# Fitting a nanobody to a Paenibacillus DUF3024 protein

A phenylalanine on a target loop lies against both the framework and the binding loops (CDRs) of the starting nanobody. The target is a DUF3024 domain-containing protein from Paenibacillus. All structures and binding outcomes here are computed predictions, not laboratory measurements.

Target: MDDFTKKRIQKIMDHYTENAVPEHVKSQIKISYKFRGNHVTLIEERQAFQSDQWVQMPVAQFRLDEKAWKVYWQDSKGKWHFIDDIEPNEDFETQLKIVDEGHNGMFWG

Starting nanobody: QVQLQESGGGSVQPGGSLTLSCAASGYTSSIIQMGWFRQAPGKENEGVAAIFIRNGTKTYADSVKGRFTISRDNAKDTVYLRMNSLKPEDTAIYYCASGSIRRNPYDFETYWGQGTQVTVSS

The predicted pose of the binder on its target:
Amino acid sequence: MDDFTKKRIQKIMDHYTENAVPEHVKSQIKISYKFRGNHVTLIEERQAFQSDQWVQMPVAQFRLDEKAWKVYWQDSKGKWHFIDDIEPNEDFETQLKIVDEGHNGMFWG
Amino acid sequence: QVQLQESGGGSVQPGGSLTLSCAASGYTSSIIQMGWFRQAPGKENEGVAAIFIRNGTKTYADSVKGRFTISRDNAKDTVYLRMNSLKPEDTAIYYCASGSIRRNPYDFETYWGQGTQVTVSS
């Protein structure tokens, strides 16, 4: 993706990940993101309750394809699947909001 | 709203093996991690092992690495702790625990079983 688009998405994701987790649980839960090419991966990190080890669990992946963002989910084997009932959309914030709201419990938990 | 029942505790000689089971019931779809803690007489509660439900990631206390294995039966909401090469210092009450969400991913609580005794004596 071009530098302008990448910087715009970085601004959105920086704001989202800094503000998603309530202050009182930030010691146990973190939200982060990664870029790879045209992919943006949203990651949940939780502390294992028996130790101080942090465990990363990918939540969703946003893929830019021909100016539209497609949303993917990851199965228990680590494979990514396109979500048919989430329409591709040029507006990244719309796709992020769908994931944040859970989409019938698909992403969080 | 989650109930946990441990089983499989008992007495064994040093070097022996035991497998603990923990069956979860109630609102089990709320569980995000399950694991084992233990408390020896006069000691603080110690985390032993945990497993994350969504991706199967396992964590262990340093004192049990290589000897204990946590596993899960996805079909039965049951976790197991296979304990090999047991030592007298492993003597404790072992508690199953679940980390469970209540209303949203950031509103969570730990539920506990009643415990099962493991005794390793010469």

Numbering is sequential along each chain, not by an antibody scheme, which makes that phenylalanine F49. Each variant is built on the baseline, the best design so far, and compared with it.

## S98->N/I101->P/F108->R

Binder S98 grazes target F49, I101 grazes target R46 and G109, and F108 rests on target V25, Q28 and I29. What happens when all three change?

Prediction: Binding is greatly reduced, and no reliable pose emerges. Arginine probably suits the largely nonpolar patch poorly, though proline could also distort CDR3.

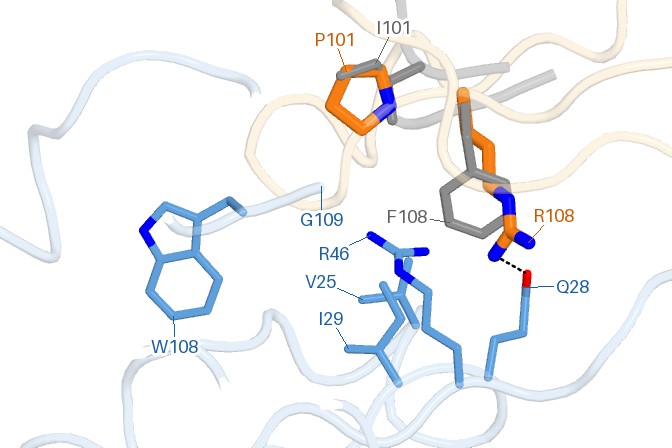
F108->R and I101->P near target V25, I29 and R46, with old side chains gray, new ones orange and target residues blue. In every panel, a dashed line is a polar contact in that particular model; the text goes by what most predictions agree on, which may be fewer bonds.

## I32->V/S98->E/Y106->R/F108->D

Binder I32 touches target R46 and G109, and S98 grazes target F49. Binder Y106 and F108 together cover target A20, V21, P22, V25, Q28 and I29. How does a more charged CDR3 fare?

Prediction: These mutations are expected to impair binding severely. The pose shifts, and neither R106 nor D108 keeps a stable hold on the target, suggesting that charges cannot replace rings on this greasy surface.

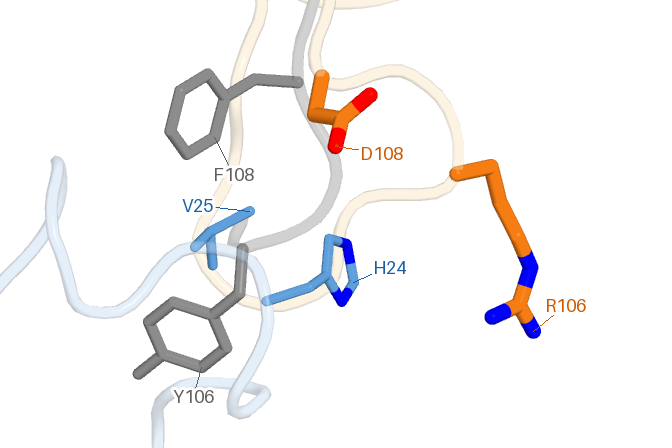
Y106->R and F108->D near target H24 and V25, with the old binder laid onto the new pose.

## G35->L/F52->M/T57->V/T59->S

Binder G35 skims target F49. Binder F52, T57 and T59 lie across target R46, A48, Q53, V55 and M57, and T59 hydrogen-bonds to target Q50. What does reshaping this face do?

Prediction: Modelled binding is sharply reduced, with no dependable pose. Leucine may crowd target F49, and methionine lacks the flat face of binder F52.

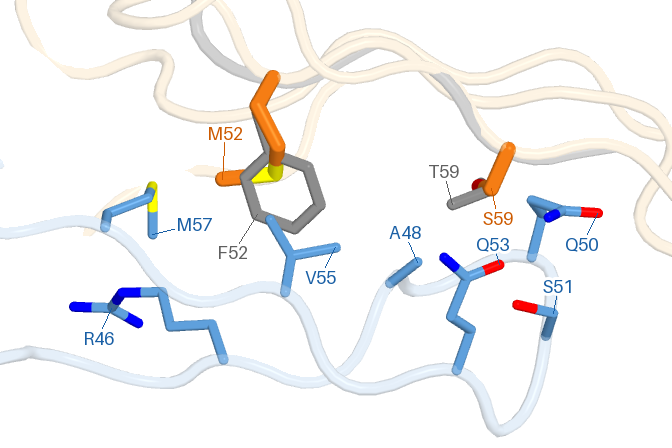
F52->M and T59->S near target A48, Q50 and V55, with the variant laid onto the earlier pose.

## Q33->M/R54->M/T57->L/Y106->V

Binder Q33 and R54 hydrogen-bond to target backbone, and R54 forms a salt bridge with target E44. Binder T57 touches target V55, and Y106 the target's V21 patch. Can aliphatic side chains take over?

Prediction: Binding is much reduced. The methionines touch the target without those polar bonds, L57 stays on target V55, and V106 reaches only target P22. Lost bonds and thinner coverage probably both contribute.

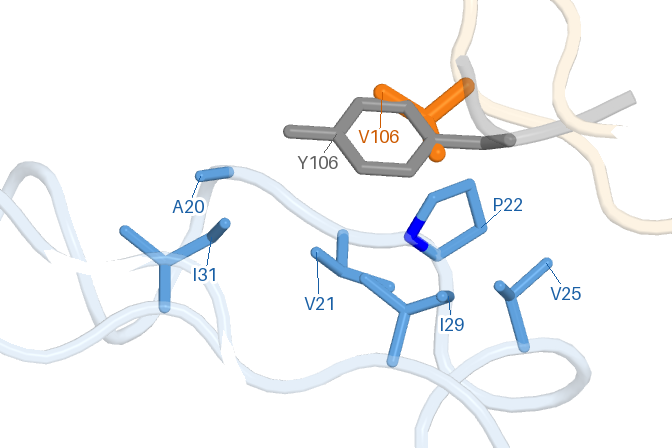
Y106->V beside target A20, V21, P22 and I29.

## I32->Y/G35->K/N55->H/T57->L

Binder I32, G35 and T57 sit by target R46, F49 and V55 respectively, while N55 bonds to the backbone of target Q56. Is there room for larger residues?

Prediction: The set is predicted to impair binding heavily and leaves the pose uncertain. Crowding is plausible, especially from lysine beside target F49.

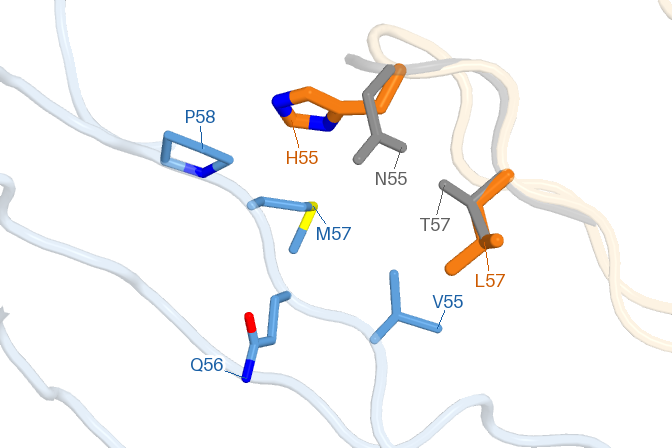
N55->H and T57->L near target V55, Q56 and M57, with the variant laid onto the earlier pose.

## F52->D/N55->S/F108->V/T110->I

Binder F52 covers target R46, A48, V55 and M57, and N55 bonds to target Q56. Binder F108 lies on the target's V25 patch, and T110 on target F49. What follows from these exchanges?

Prediction: Binding is strongly reduced, without a credible pose. Removing two rings from mostly nonpolar surfaces is the likeliest cause.

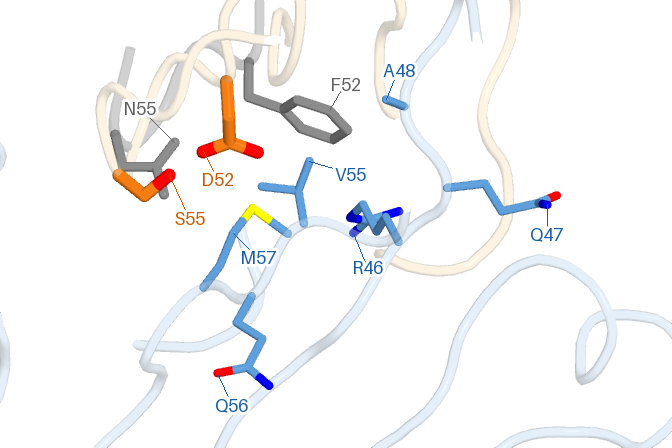
F52->D and N55->S near target A48, V55, Q56 and M57.

## R54->F/T57->S

Binder R54 pairs with target E44 and bonds to the backbone of target M57, P58 and F107. Binder T57 leans on target V55. How do a ring and a smaller alcohol compare?

Prediction: Expected binding is greatly reduced, and placement is uncertain. Phenylalanine's side chain cannot donate arginine's hydrogen bonds, which may matter more than the methyl lost at 57.

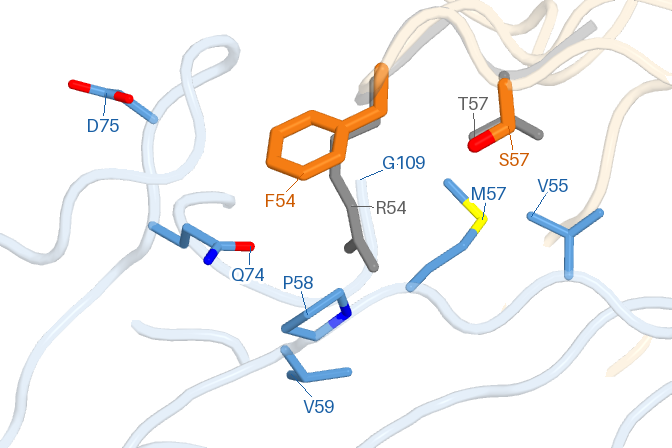
R54->F and T57->S near target V55, M57 and P58.

## Q33->L/R54->K/Y106->D

Binder Q33 bonds to the backbone of target F49, R54 to target E44 and nearby backbone, and Y106 covers the target's V21 patch. What results if 54 stays positive while the others change character?

Prediction: Binding is severely reduced, with no settled pose. Aspartate on a nonpolar patch and a lost bond at 33 could explain this, so lysine cannot be judged alone.

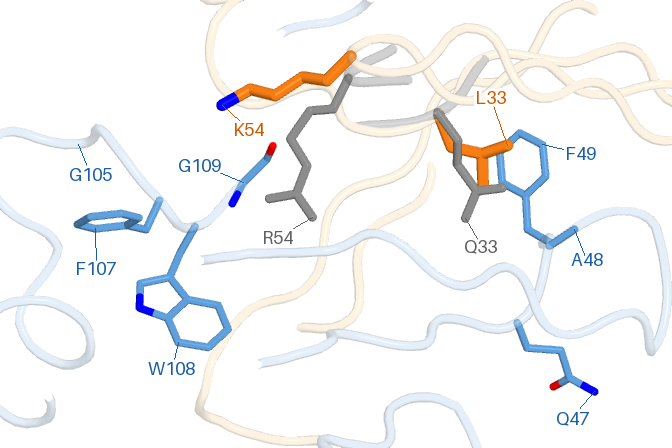
R54->K and Q33->L near target F49 and F107, with the variant laid onto the earlier pose.

## R54->T/Y106->V/F108->S

Binder R54 reaches target E44 and backbone, while Y106 and F108 span the target surface from A20 to I29. Can shorter side chains serve?

Prediction: Shortening them is predicted to impair binding greatly. No trustworthy pose remains, perhaps because two separate contact areas shrink at once.

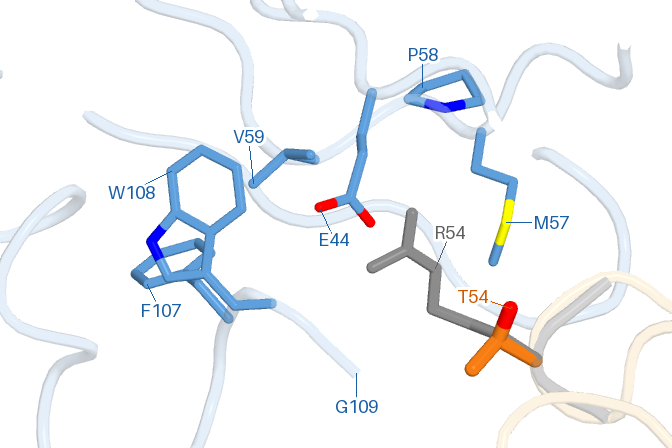
R54->T near target E44, M57, P58 and F107.

## I32->R/Y106->F

Binder I32 touches target R46 and G109, and Y106 touches target A20, V21, P22 and I29. What comes of adding a charge and removing a hydroxyl?

Prediction: Computed binding is sharply reduced, and the pose is unresolved. Repulsion between binder R32 and target R46 is a reasonable suspect.

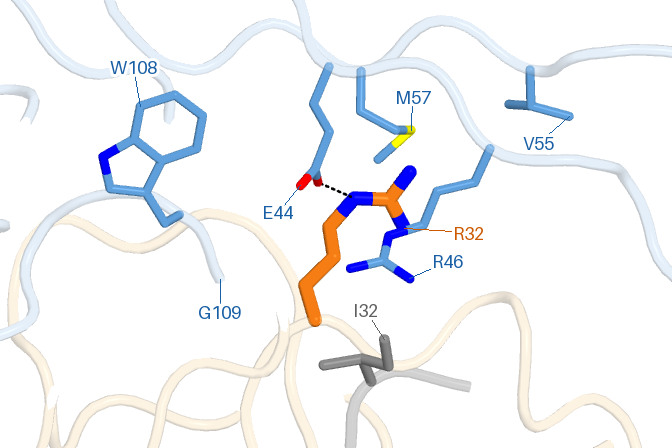
I32->R near target E44, R46 and G109.

## I101->L/Y106->F/T110->I

Binder I101 grazes target R46 and G109, Y106 covers the target's V21 patch, and T110 touches target F49. How does a less polar CDR3 fare?

Prediction: Binding is improved, and this variant replaces the starting design as the baseline. Binder L101 reaches target I29, F106 lies on target V21, P22 and V25, and I110 stays on target F49. The salt bridge to target E44 passes from binder R54 to R103. Shedding hydroxyls may make these surfaces easier to bury. Since F106 is tolerated here, I32->R looks the likelier cause of the previous loss.

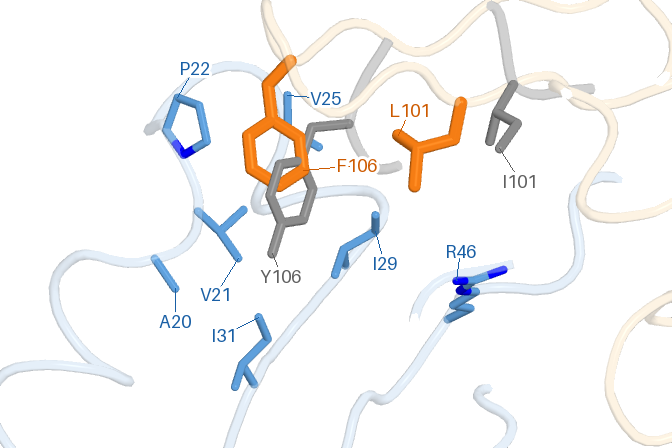
Y106->F and I101->L beside target V21, P22, V25 and I29.

## Q33->E/L101->F

Binder Q33 bonds to the backbone of target Q47 and F49, and L101 touches target I29. What do an acid and a ring bring?

Prediction: The pair is predicted to impair binding. Binder E33 keeps the F49 bond but loses the one to Q47, and F101 moves to target G109. Glutamate lacks glutamine's side-chain hydrogen donor, which may explain the missing bond.

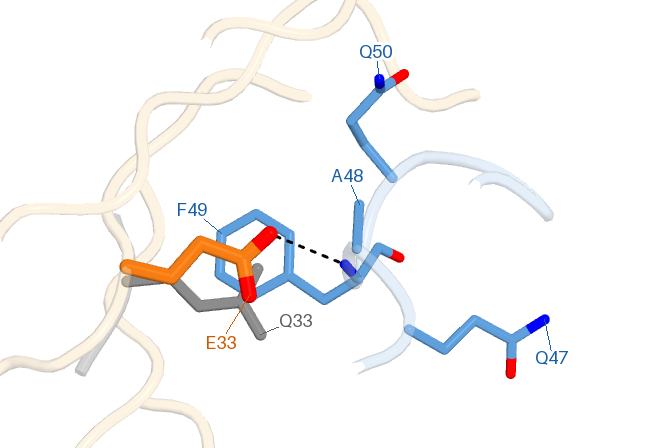
Q33->E beside target Q47, A48 and F49.

## G99->K/R102->V

Binder G99 skims target F49, and R102 has no lasting target contact. Does relocating a positive charge within CDR3 matter?

Prediction: Modelled binding is improved, and both mutations join the baseline. Binder K99 hydrogen-bonds to target Q28 and lies against target F49, while binder P105 regains target R46 and W108. The E44 salt bridge and L101's contact with target I29 disappear. Lysine's nonpolar stem and polar tip seem to suit this spot, though V102 may help indirectly.

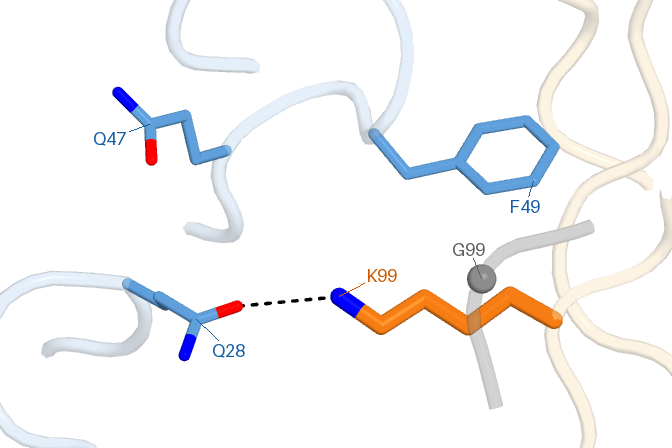
G99->K near target Q28, Q47 and F49.

## I53->L/N104->S

Neither binder I53 nor N104 consistently touches the target. Does changing them register?

Prediction: Binding is essentially unchanged, and neither mutation is kept. Both new residues remain without firm target contacts, which probably explains the indifference.

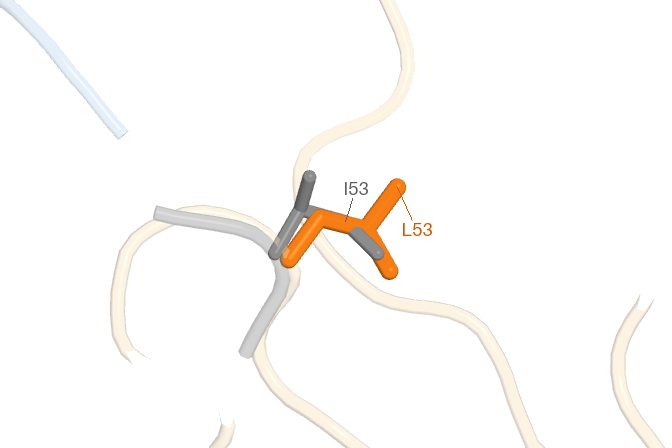
I53->L, with no target residue close enough to draw.

## F52->L/K99->R/F106->I

Binder F52 covers the target's A48 and V55 surface, K99 meets target Q28 and F49, and F106 spans the target's V21 patch and W108. Is preserving charge and hydrophobicity enough?

Prediction: Binding is greatly reduced, with no convincing pose. Branched side chains may fail to fill the space of flat rings, although arginine's share is unknown.

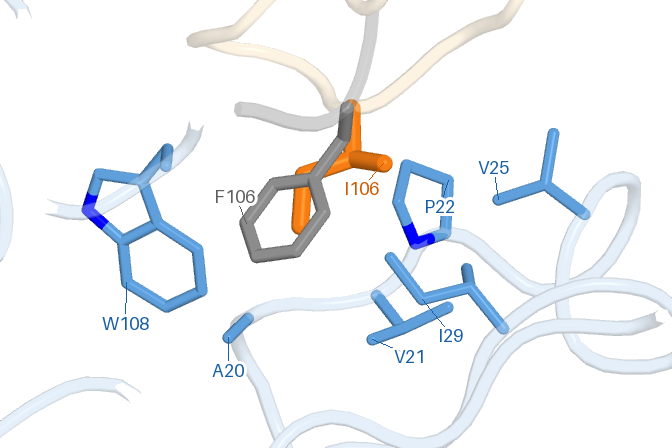
F106->I near target V21, P22, I29 and W108.

## I31->V/A50->V/N55->R/N104->S

Binder I31 and N104 make no regular target contact. Binder A50 touches target F49 and Q50, and N55 touches target M57. What does a bulkier CDR2 do alongside the two trims?

Prediction: The combination is predicted to improve binding and becomes the baseline. Binder R55 lies along target M57 and Q74 and bonds to the backbone of target P58 and Q74. Binder V50 meets target A48 and F106 gains target I31, though bonds to target Q28 and Q50 are lost. Arginine's reach is a plausible contributor, but it is not tested alone.

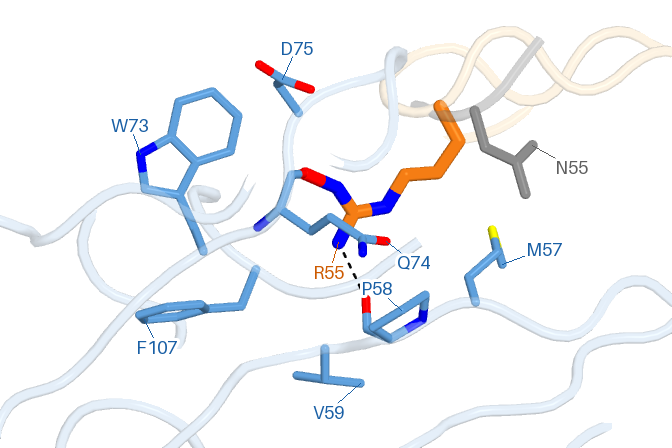
N55->R beside target M57, P58 and Q74.

## Q33->R/F52->G/R54->L

Binder Q33 bonds to the backbone of target Q47 and F49, and R54 now to that of target G105 and M106. Binder F52 covers target A48, V55 and M57. What if the arginine moves and the ring goes?

Prediction: Expected binding is drastically reduced, and the nanobody docks differently. Binder R33 bonds to backbone around target F107, L54 lies near target I29 and W108, and G52 loses touch. The replaced residues probably help set the orientation together.

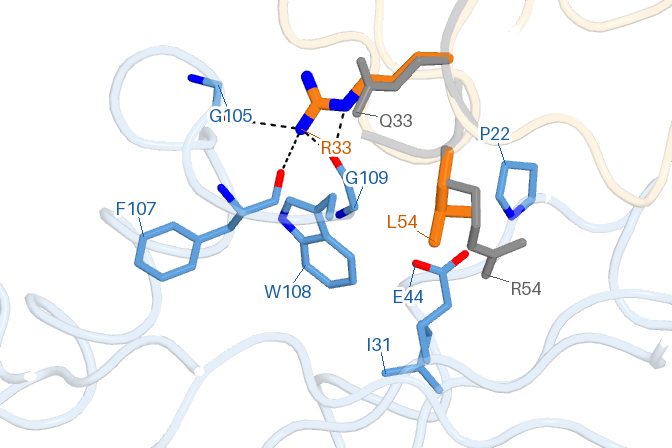
R54->L and Q33->R near target I31, F107 and W108, with the old binder laid onto the new pose.

## R55->N/P105->R

Binder R55 bonds to target P58 and Q74. Binder P105 rests on target W108 and bonds through its backbone to target R46. How does arginine fare at 105 instead of 55?

Prediction: Binding is reduced, so the baseline stands. Binder R105 gains a salt bridge with target D100, but N55 touches only target M57, and F106 loses target A20, I31 and W108. The new charge pair apparently cannot offset those losses.

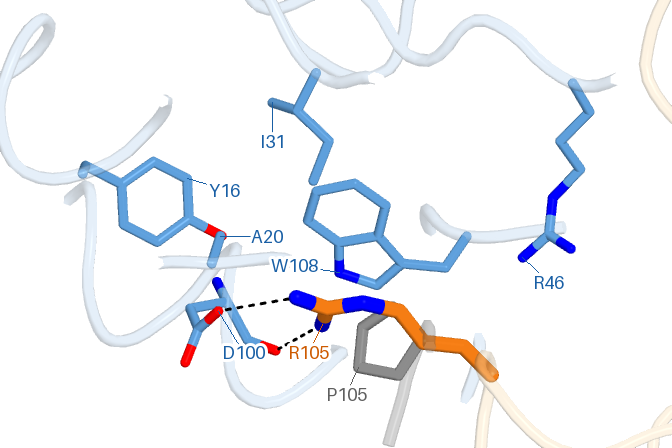
P105->R near target R46, D100 and W108.

## The resulting design

The best design carries I31->V/A50->V/N55->R/G99->K/I101->L/R102->V/N104->S/Y106->F/T110->I. Its predicted binding is greatly improved over the start, and its interface is modelled with confidence.

Final nanobody: QVQLQESGGGSVQPGGSLTLSCAASGYTSSVIQMGWFRQAPGKENEGVAVIFIRRGTKTYADSVKGRFTISRDNAKDTVYLRMNSLKPEDTAIYYCASKSLVRSPFDFEIYWGQGTQVTVSS

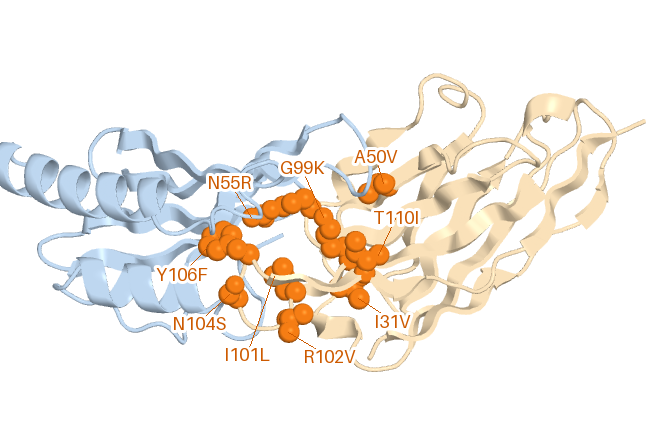
The final complex, with the target pale blue, the binder pale orange and side chains that differ from the start as orange spheres.

## What this target wants

Because mutations always come in groups here, preferences at single positions are inferences. The predictions favor a nonpolar cradle for target F49, formed by binder F37, A97, I110 and W112. They also favor aromatic rings at binder 52, against target A48, V55 and M57, and at binder 106 and 108, against the target surface around V21, V25 and I29.

For polar contacts, they favor side chains that donate hydrogen bonds to target backbone: glutamine at binder 33 and arginine at 54 and 55. Binder I32 and P105 support the contact around target R46.

They disfavor trading the rings for charged or smaller residues, replacing binder R54, enlarging binder G35, and putting bulk or positive charge at binder 32. A salt bridge to target D100 does not improve predicted binding when backbone bonds and nonpolar contacts are given up with it.